Mutating a nanobody against a Leptospira HicB-like antitoxin

The target is the HicB-like antitoxin of toxin-antitoxin system domain-containing protein from Leptospira.

Target sequence: MISYPAILTEDKNEGGYTVEFPDLPGCITEGDTLEEALAFAKDALLLYLESIDSRKIKIPRPSERKGKNVFQIRPERKSGLRFS

Starting nanobody, numbered sequentially along the chain: QVQLVESGGGLVQAGGSLRLSCAASGNLSFFHKYGWYRQTPGSQRELVATIRSMRFVDAGNTNYVDSVKGRFTISGDNAKNTVYLQMSSLKPEDTAVYYCNLAQRLSGGTPKEKYWGQGTQVTVSS

Structure prediction before any mutation:
Amino acid sequence: MISYPAILTEDKNEGGYTVEFPDLPGCITEGDTLEEALAFAKDALLLYLESIDSRKIKIPRPSERKGKNVFQIRPERKSGLRFS
Amino acid sequence: QVQLVESGGGLVQAGGSLRLSCAASGNLSFFHKYGWYRQTPGSQRELVATIRSMRFVDAGNTNYVDSVKGRFTISGDNAKNTVYLQMSSLKPEDTAVYYCNLAQRLSGGTPKEKYWGQGTQVTVSS
Repeated sequence: MISYPAILTEDKNEGGYTVEFPDLPGCITEGDTLEEALAFAKDALLLYLESIDSRKIKIPRPSERKGKNVFQIRPERKSGLRFS
Repeated sequence: QVQLVESGGGLVQAGGSLRLSCAASGNLSFFHKYGWYRQTPGSQRELVATIRSMRFVDAGNTNYVDSVKGRFTISGDNAKNTVYLQMSSLKPEDTAVYYCNLAQRLSGGTPKEKYWGQGTQVTVSS
């Protein structure tokens, strides 16, 4: 699976971290801790890609992004999206 | 901008059921979170239930306050941008004004947006 860069920004007003994927317009999520935000980022990325693929929208290629707040995220469905 | 329009409140006897609806319109982000909150006079708003929603997927991550688990169900209809709160086995202590909330961020560089509905009264008589 191709990884995408994610920019994590601490939310100083409400705490926790906001996750944004610069290559994927509107793919923004959050978590209360760094670890939670990264886990939700995997779930959000997978759901976003499946949604645009099912709508026959061309999936953008990952860009090159560097920085201490940039994380490489692979799509993965195992955290944050539980129904029980 | 997002507008939230609530409906479904009213008077119901203890043990009864009621379904609240909240229709959202405007510029919704791909991921957004709906919440139902409730408030009694003299108290702060209390979270009741949340659902993390996505514009084109009907499934969402839900969470409930312990006092309503097993009695209330939050669900969504993404085609209609509407969230529901199905309330069952209602008790007099569920009497409150219920508010719909939507939280989203349109981009990483913008502040989190929070929107509230007008509130709808739920009164549970014994």

Every structure and binding effect described here is computed, not measured.

What does G108S+K114D do to the starting nanobody? It is predicted to weaken binding. In the binder's CDR3 loop, the G108 backbone originally hydrogen-bonds to target E20, and K114 forms a salt bridge with target E14. The variant cannot be placed reliably, but aspartate may turn that charge attraction into repulsion.

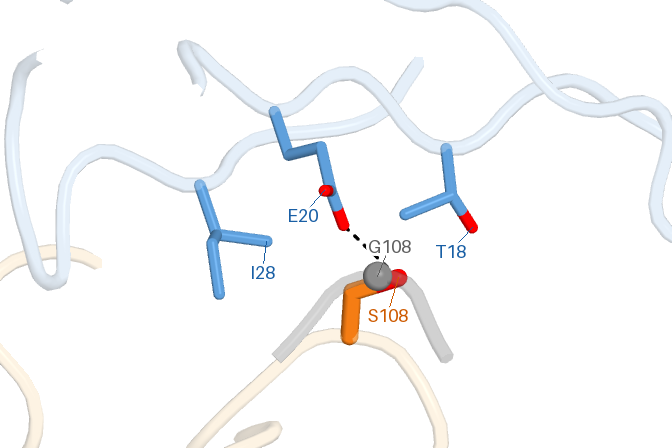
G108S near target T18, E20 and I28, with old side chains gray, new ones orange and target residues blue in all close-ups. Only one of the repeated predictions is pictured each time, with dashes for its possible hydrogen bonds; the discussion ignores those that don't recur across predictions.

How does F30A+F56Y compare with the start? Predicted affinity decreases. Binder F30 originally rests against target Y48 and S51, and binder F56 against target R55. The new contacts are uncertain; losing the ring at position 30 may cost packing, though the tyrosine could also contribute.

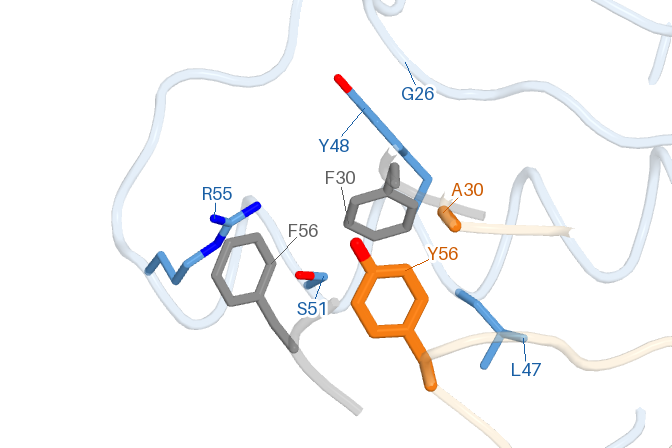
F30A+F56Y with target Y48, S51 and R55.

What about L106E+G108K in CDR3? The modelled interaction gets weaker. Charges replace a leucine that grazes target I28 and the glycine bonded to target E20. Lysine might seem suited to that glutamate, but no dependable binding arrangement emerges to show such a pairing.

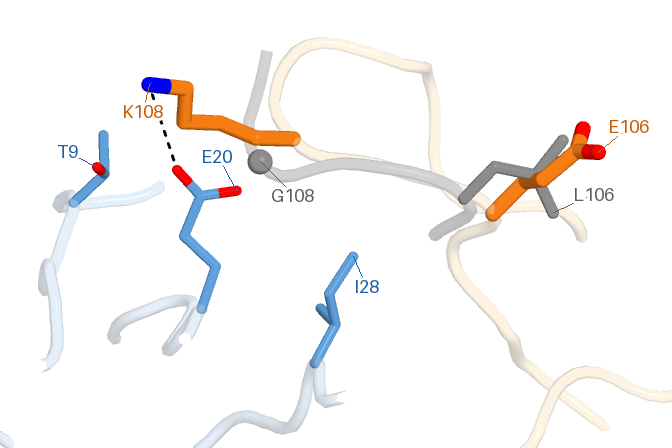
L106E+G108K near target T9, E20 and I28.

How does F30L+G108R fare? It is expected to reduce affinity, so the start remains the working design. Leucine keeps binder position 30 hydrophobic but removes the ring lying on target Y48, while arginine adds bulk near target E20. With the variant's placement unresolved, either could be responsible.

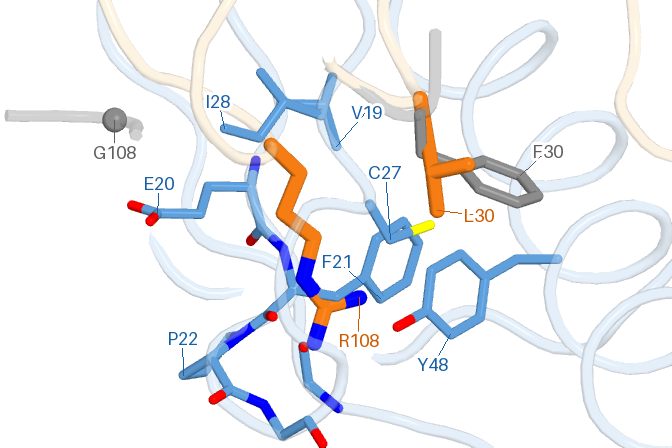
F30L+G108R laid onto the earlier design's pose, with target E20, I28 and Y48.

What happens with A59R in CDR2? Predicted affinity increases, and this becomes the working design. The alanine touches target F83, whereas arginine lies against target D43 and forms salt bridges with D43 and E76. A long, positive side chain probably helps by reaching these acidic groups.

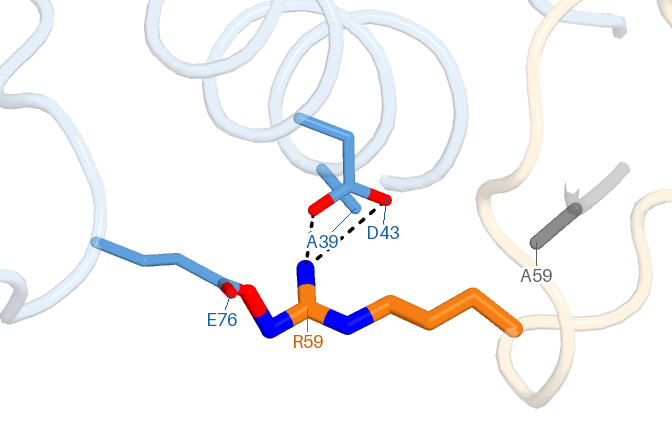
A59R with target D43 and E76, the old binder laid onto the new pose.

What does adding V57A+R105Y do? It is predicted to strengthen binding, and both mutations are kept. Binder R105 has a salt bridge to target D11 and a hydrogen bond to T18; tyrosine instead hydrogen-bonds to D11 and lies against D11, T18, I28 and E30. Binder K112 loses its salt bridge to target E30 but gains packing against E14. Binder position 57 makes no lasting contact either way, which suggests a benefit from the broad tyrosine ring without isolating it.

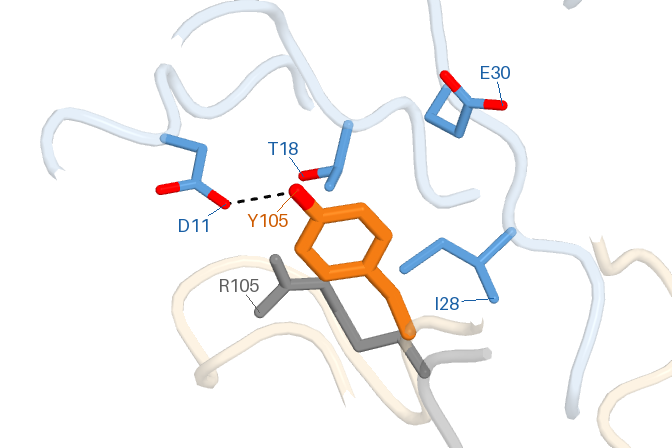
R105Y among target D11, T18, I28 and E30.

How does this working design respond to G108L+K112E? The result is a large predicted loss. The variant has no reliable placement, but reversing the charge of binder K112 plausibly repels its partner, target E14. Leucine may also disturb the backbone bond to target E20.

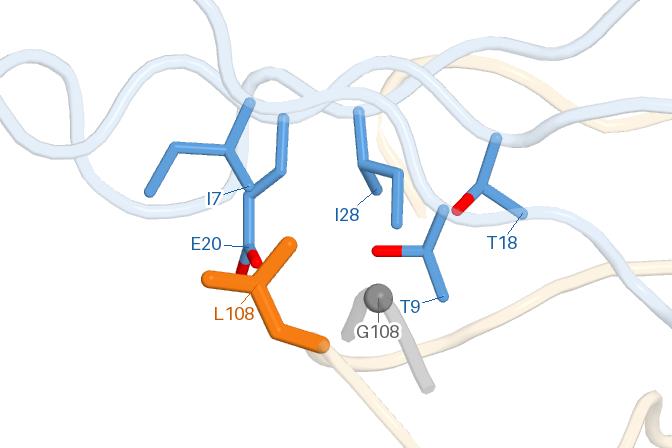
G108L laid onto the earlier design's pose, near target T18, E20 and I28.

And Y105D+G108L? The modelled interaction gets much weaker, and the new contacts cannot be trusted. Aspartate removes the tyrosine ring and would put a negative charge beside target D11 and E30. That seems unfavorable, although G108L, shared with the previous variant, could account for both losses.

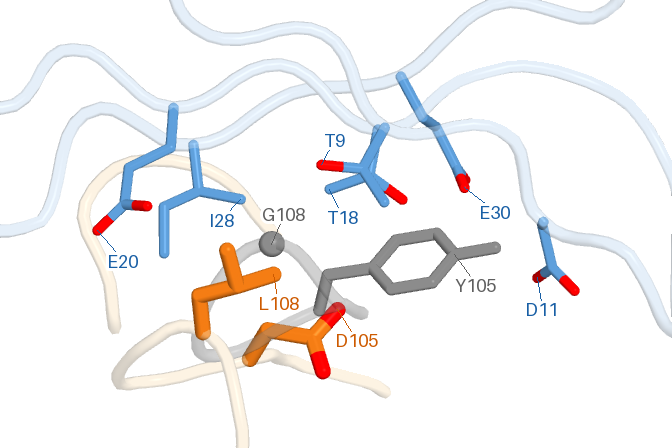
Y105D+G108L with target D11, T18, E20 and E30.

What comes of R55L+K112R? It is expected to reduce affinity. Binder R55 has no persistent contact, while leucine reaches target F40 and L47. Binder R112 keeps the salt bridge to target E14 but loses the lysine's packing there, and binder F31 picks up target I28 and T29. These contacts do not clearly explain the loss.

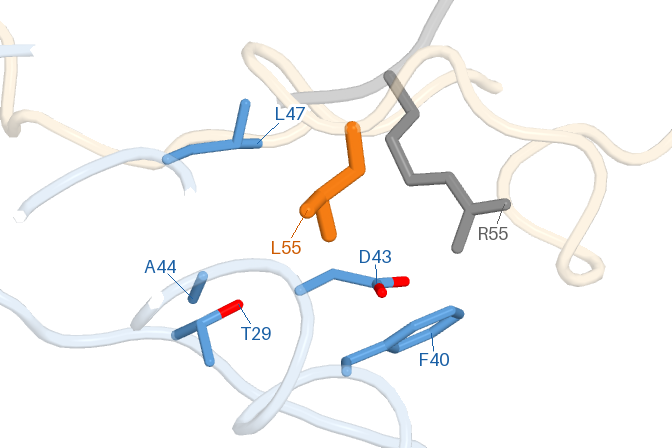
Binder mutation R55L beside target F40 and L47.

What is the effect of M54W+G108R? Predicted affinity decreases. Tryptophan retains the methionine's contact with target L47, touches T29 and A44, and hydrogen-bonds to the I28 backbone. Arginine trades the glycine's backbone bond for a salt bridge with target E20. The binder also shifts: its F30 leaves target S51, and its F31 moves from target A44 and L47 to I28, T29 and E30. Accommodating the larger side chains may cost more than their contacts return.

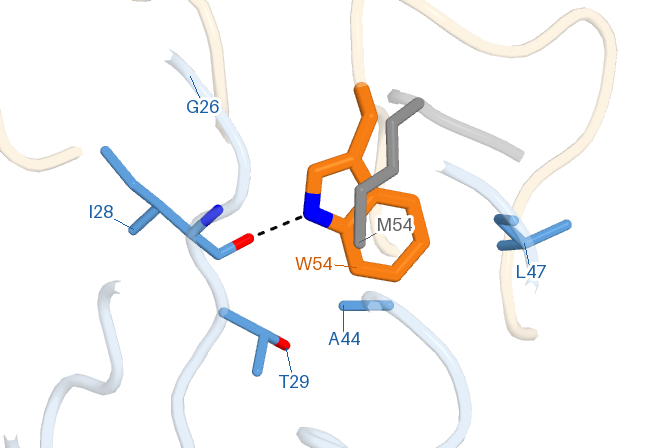
M54W with target I28, T29, A44 and L47, the old binder laid onto the new pose.

How does F31H+H32V in CDR1 fare? It is expected to enhance affinity greatly, and joins the working design. Binder F31 lies on the target helix at A44 and L47; histidine instead hydrogen-bonds to target T29 and sits against T29, E30 and F40. A polar ring plausibly suits this partly polar patch. Binder F30 exchanges target S51 for I28 and A44, binder R52 gains a salt bridge to target D32, and binder Y105 leaves target I28. Binder position 32 has no stable contact before or after, but could act through loop shape, so neither mutation earns sole credit.

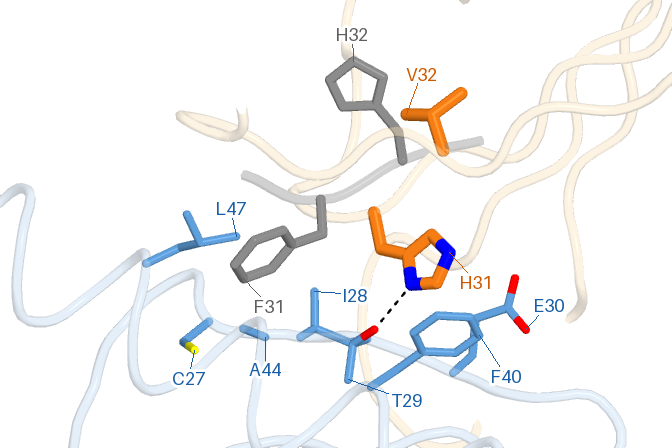
F31H+H32V with target T29, E30, F40, A44 and L47.

What does Y105F+G108H do from here? It is predicted to weaken binding sharply, leaving no well-defined complex. Phenylalanine lacks the hydroxyl that lets tyrosine bond to target D11, and histidine may restrict the backbone near target E20. Their effects cannot be separated.

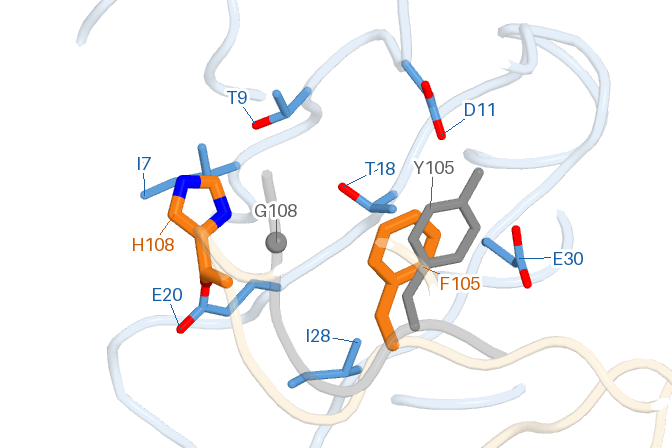
Y105F+G108H near target D11, T18, E20 and E30.

And F30I+Y105F? Predicted affinity falls steeply, with the binder's position uncertain. The hydroxyl facing target D11 is again missing, and branched isoleucine may fit poorly where binder F30 meets target I28, A44 and Y48. The repeated loss with Y105F hints that the hydroxyl matters.

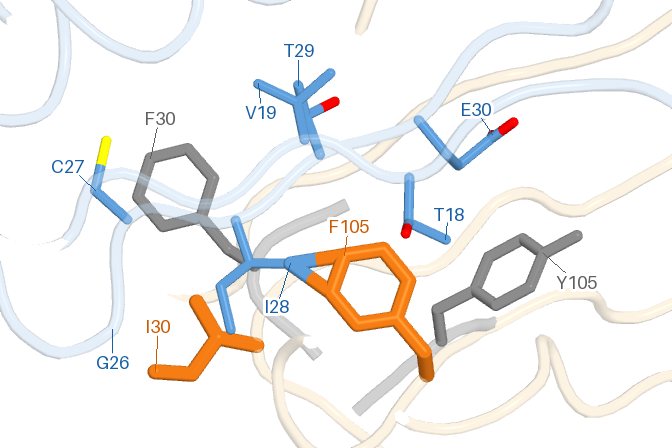
F30I+Y105F with target T18, I28, T29 and E30.

What happens with R52M+Y105R? The modelled interaction gets far weaker. Binder R52 forms salt bridges with target E30, D32 and E36 and leans on F40. Neutral methionine cannot pair with those acids, and restoring R105 removes the tyrosine ring. Both are plausible causes, though no trustworthy structure shows the result.

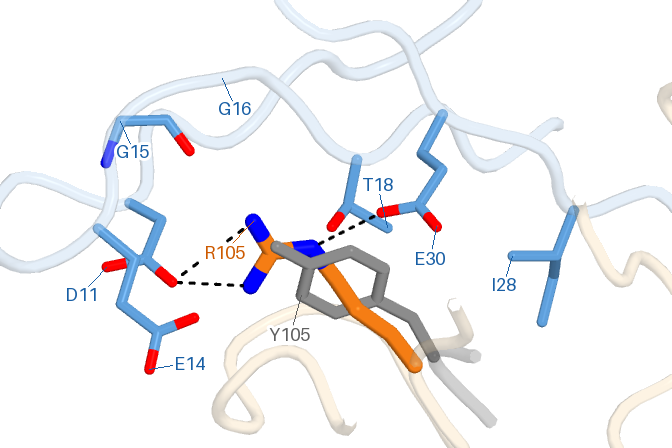
Y105R near target D11, E14, T18 and E30.

How about R52K+K112Y? This brings a large predicted loss and no settled placement. Lysine preserves the charge at binder position 52 but may not span target E30, D32 and E36 as arginine's broad tip does. Tyrosine also removes a positive charge beside target E14, which could matter as much.

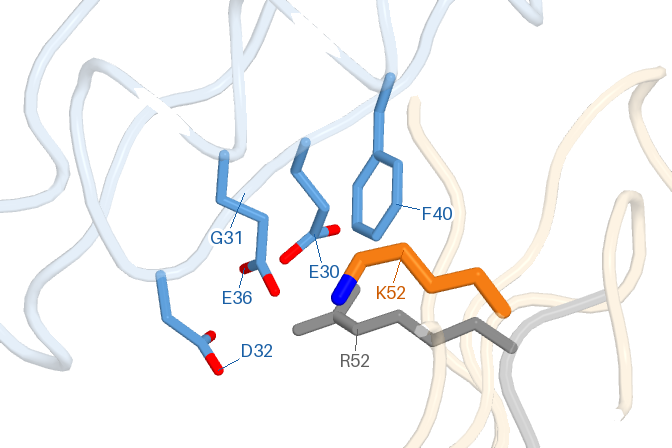
R52K with target E30, D32, E36 and F40.

What does H31I do alone? It is expected to reduce affinity greatly. Isoleucine keeps none of the histidine's contacts with target T29, E30 and F40. The binder shifts, its F30 losing target A44 and its M54 losing target D43 and A44. This single mutation suggests that the histidine's shape and hydrogen bond help anchor the surrounding interface.

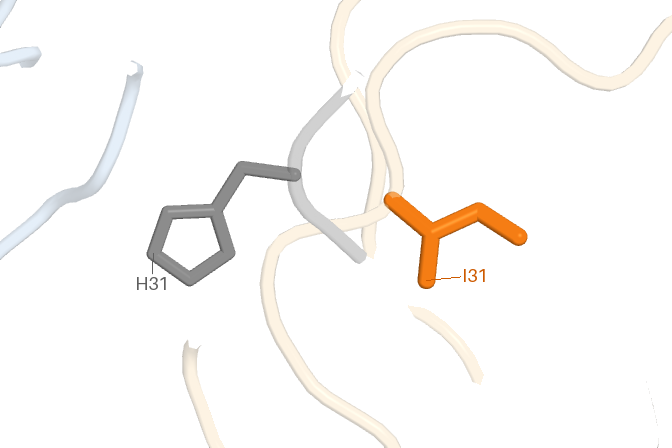
H31I, with the old binder laid onto the new pose and no target residue near enough to draw.

What follows from F56I+S107A? Predicted affinity decreases sharply. Binder F56 covers target L47 and S51, whereas isoleucine only brushes L47. Binder position 107 skims target E20 and I28 either way. Binder F30, H31 and M54 also lose contact with target I28, E30 and F40, respectively. Losing the ring against the helix seems the likelier cause.

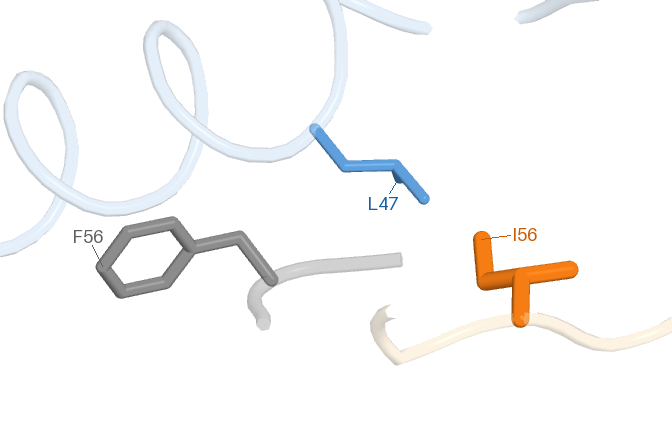
F56I beside target L47, the old binder laid onto the new pose.

Which design is best overall? It carries F31H+H32V+V57A+A59R+R105Y, with a confidently modelled interface and a large predicted gain over the start.

Final sequence: QVQLVESGGGLVQAGGSLRLSCAASGNLSFHVKYGWYRQTPGSQRELVATIRSMRFADRGNTNYVDSVKGRFTISGDNAKNTVYLQMSSLKPEDTAVYYCNLAQYLSGGTPKEKYWGQGTQVTVSS

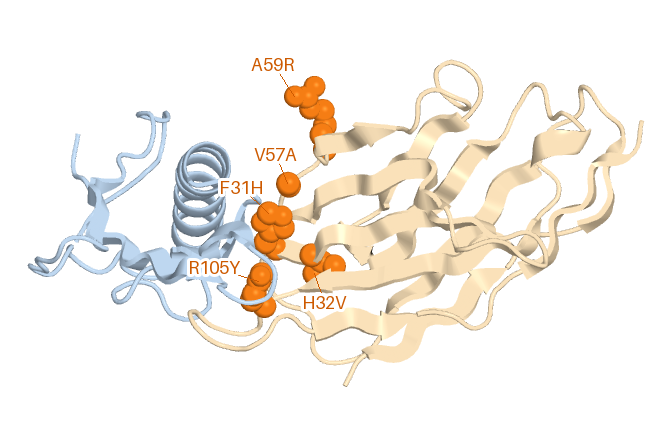
The final complex, with the target pale blue, the binder pale orange and side chains that differ from the start as orange spheres.

What does this target want from a binder? The predictions favor hydrophobic side chains against its helical surface: binder F30 on target A44 and Y48, binder M54 on target F40, A44 and L47, and binder F56 and A57 on target L47. Along the target's strands they favor rings that can hydrogen-bond, with binder H31 at target T29 and binder Y105 at target D11.

They also favor positive charges facing the target's acids: binder R52 at target E30, D32 and E36, binder K33 at target D32, and binder K112 and K114 at target E14. A59R gives a predicted gain when introduced, although its salt bridges are absent from the final interface.

The predictions argue against isoleucine at binder position 31, acidic residues replacing CDR3 contacts, and removing the interface rings. Glycine looks safest at binder position 108, where its backbone meets target E20: every replacement comes with a predicted loss, though always alongside another mutation.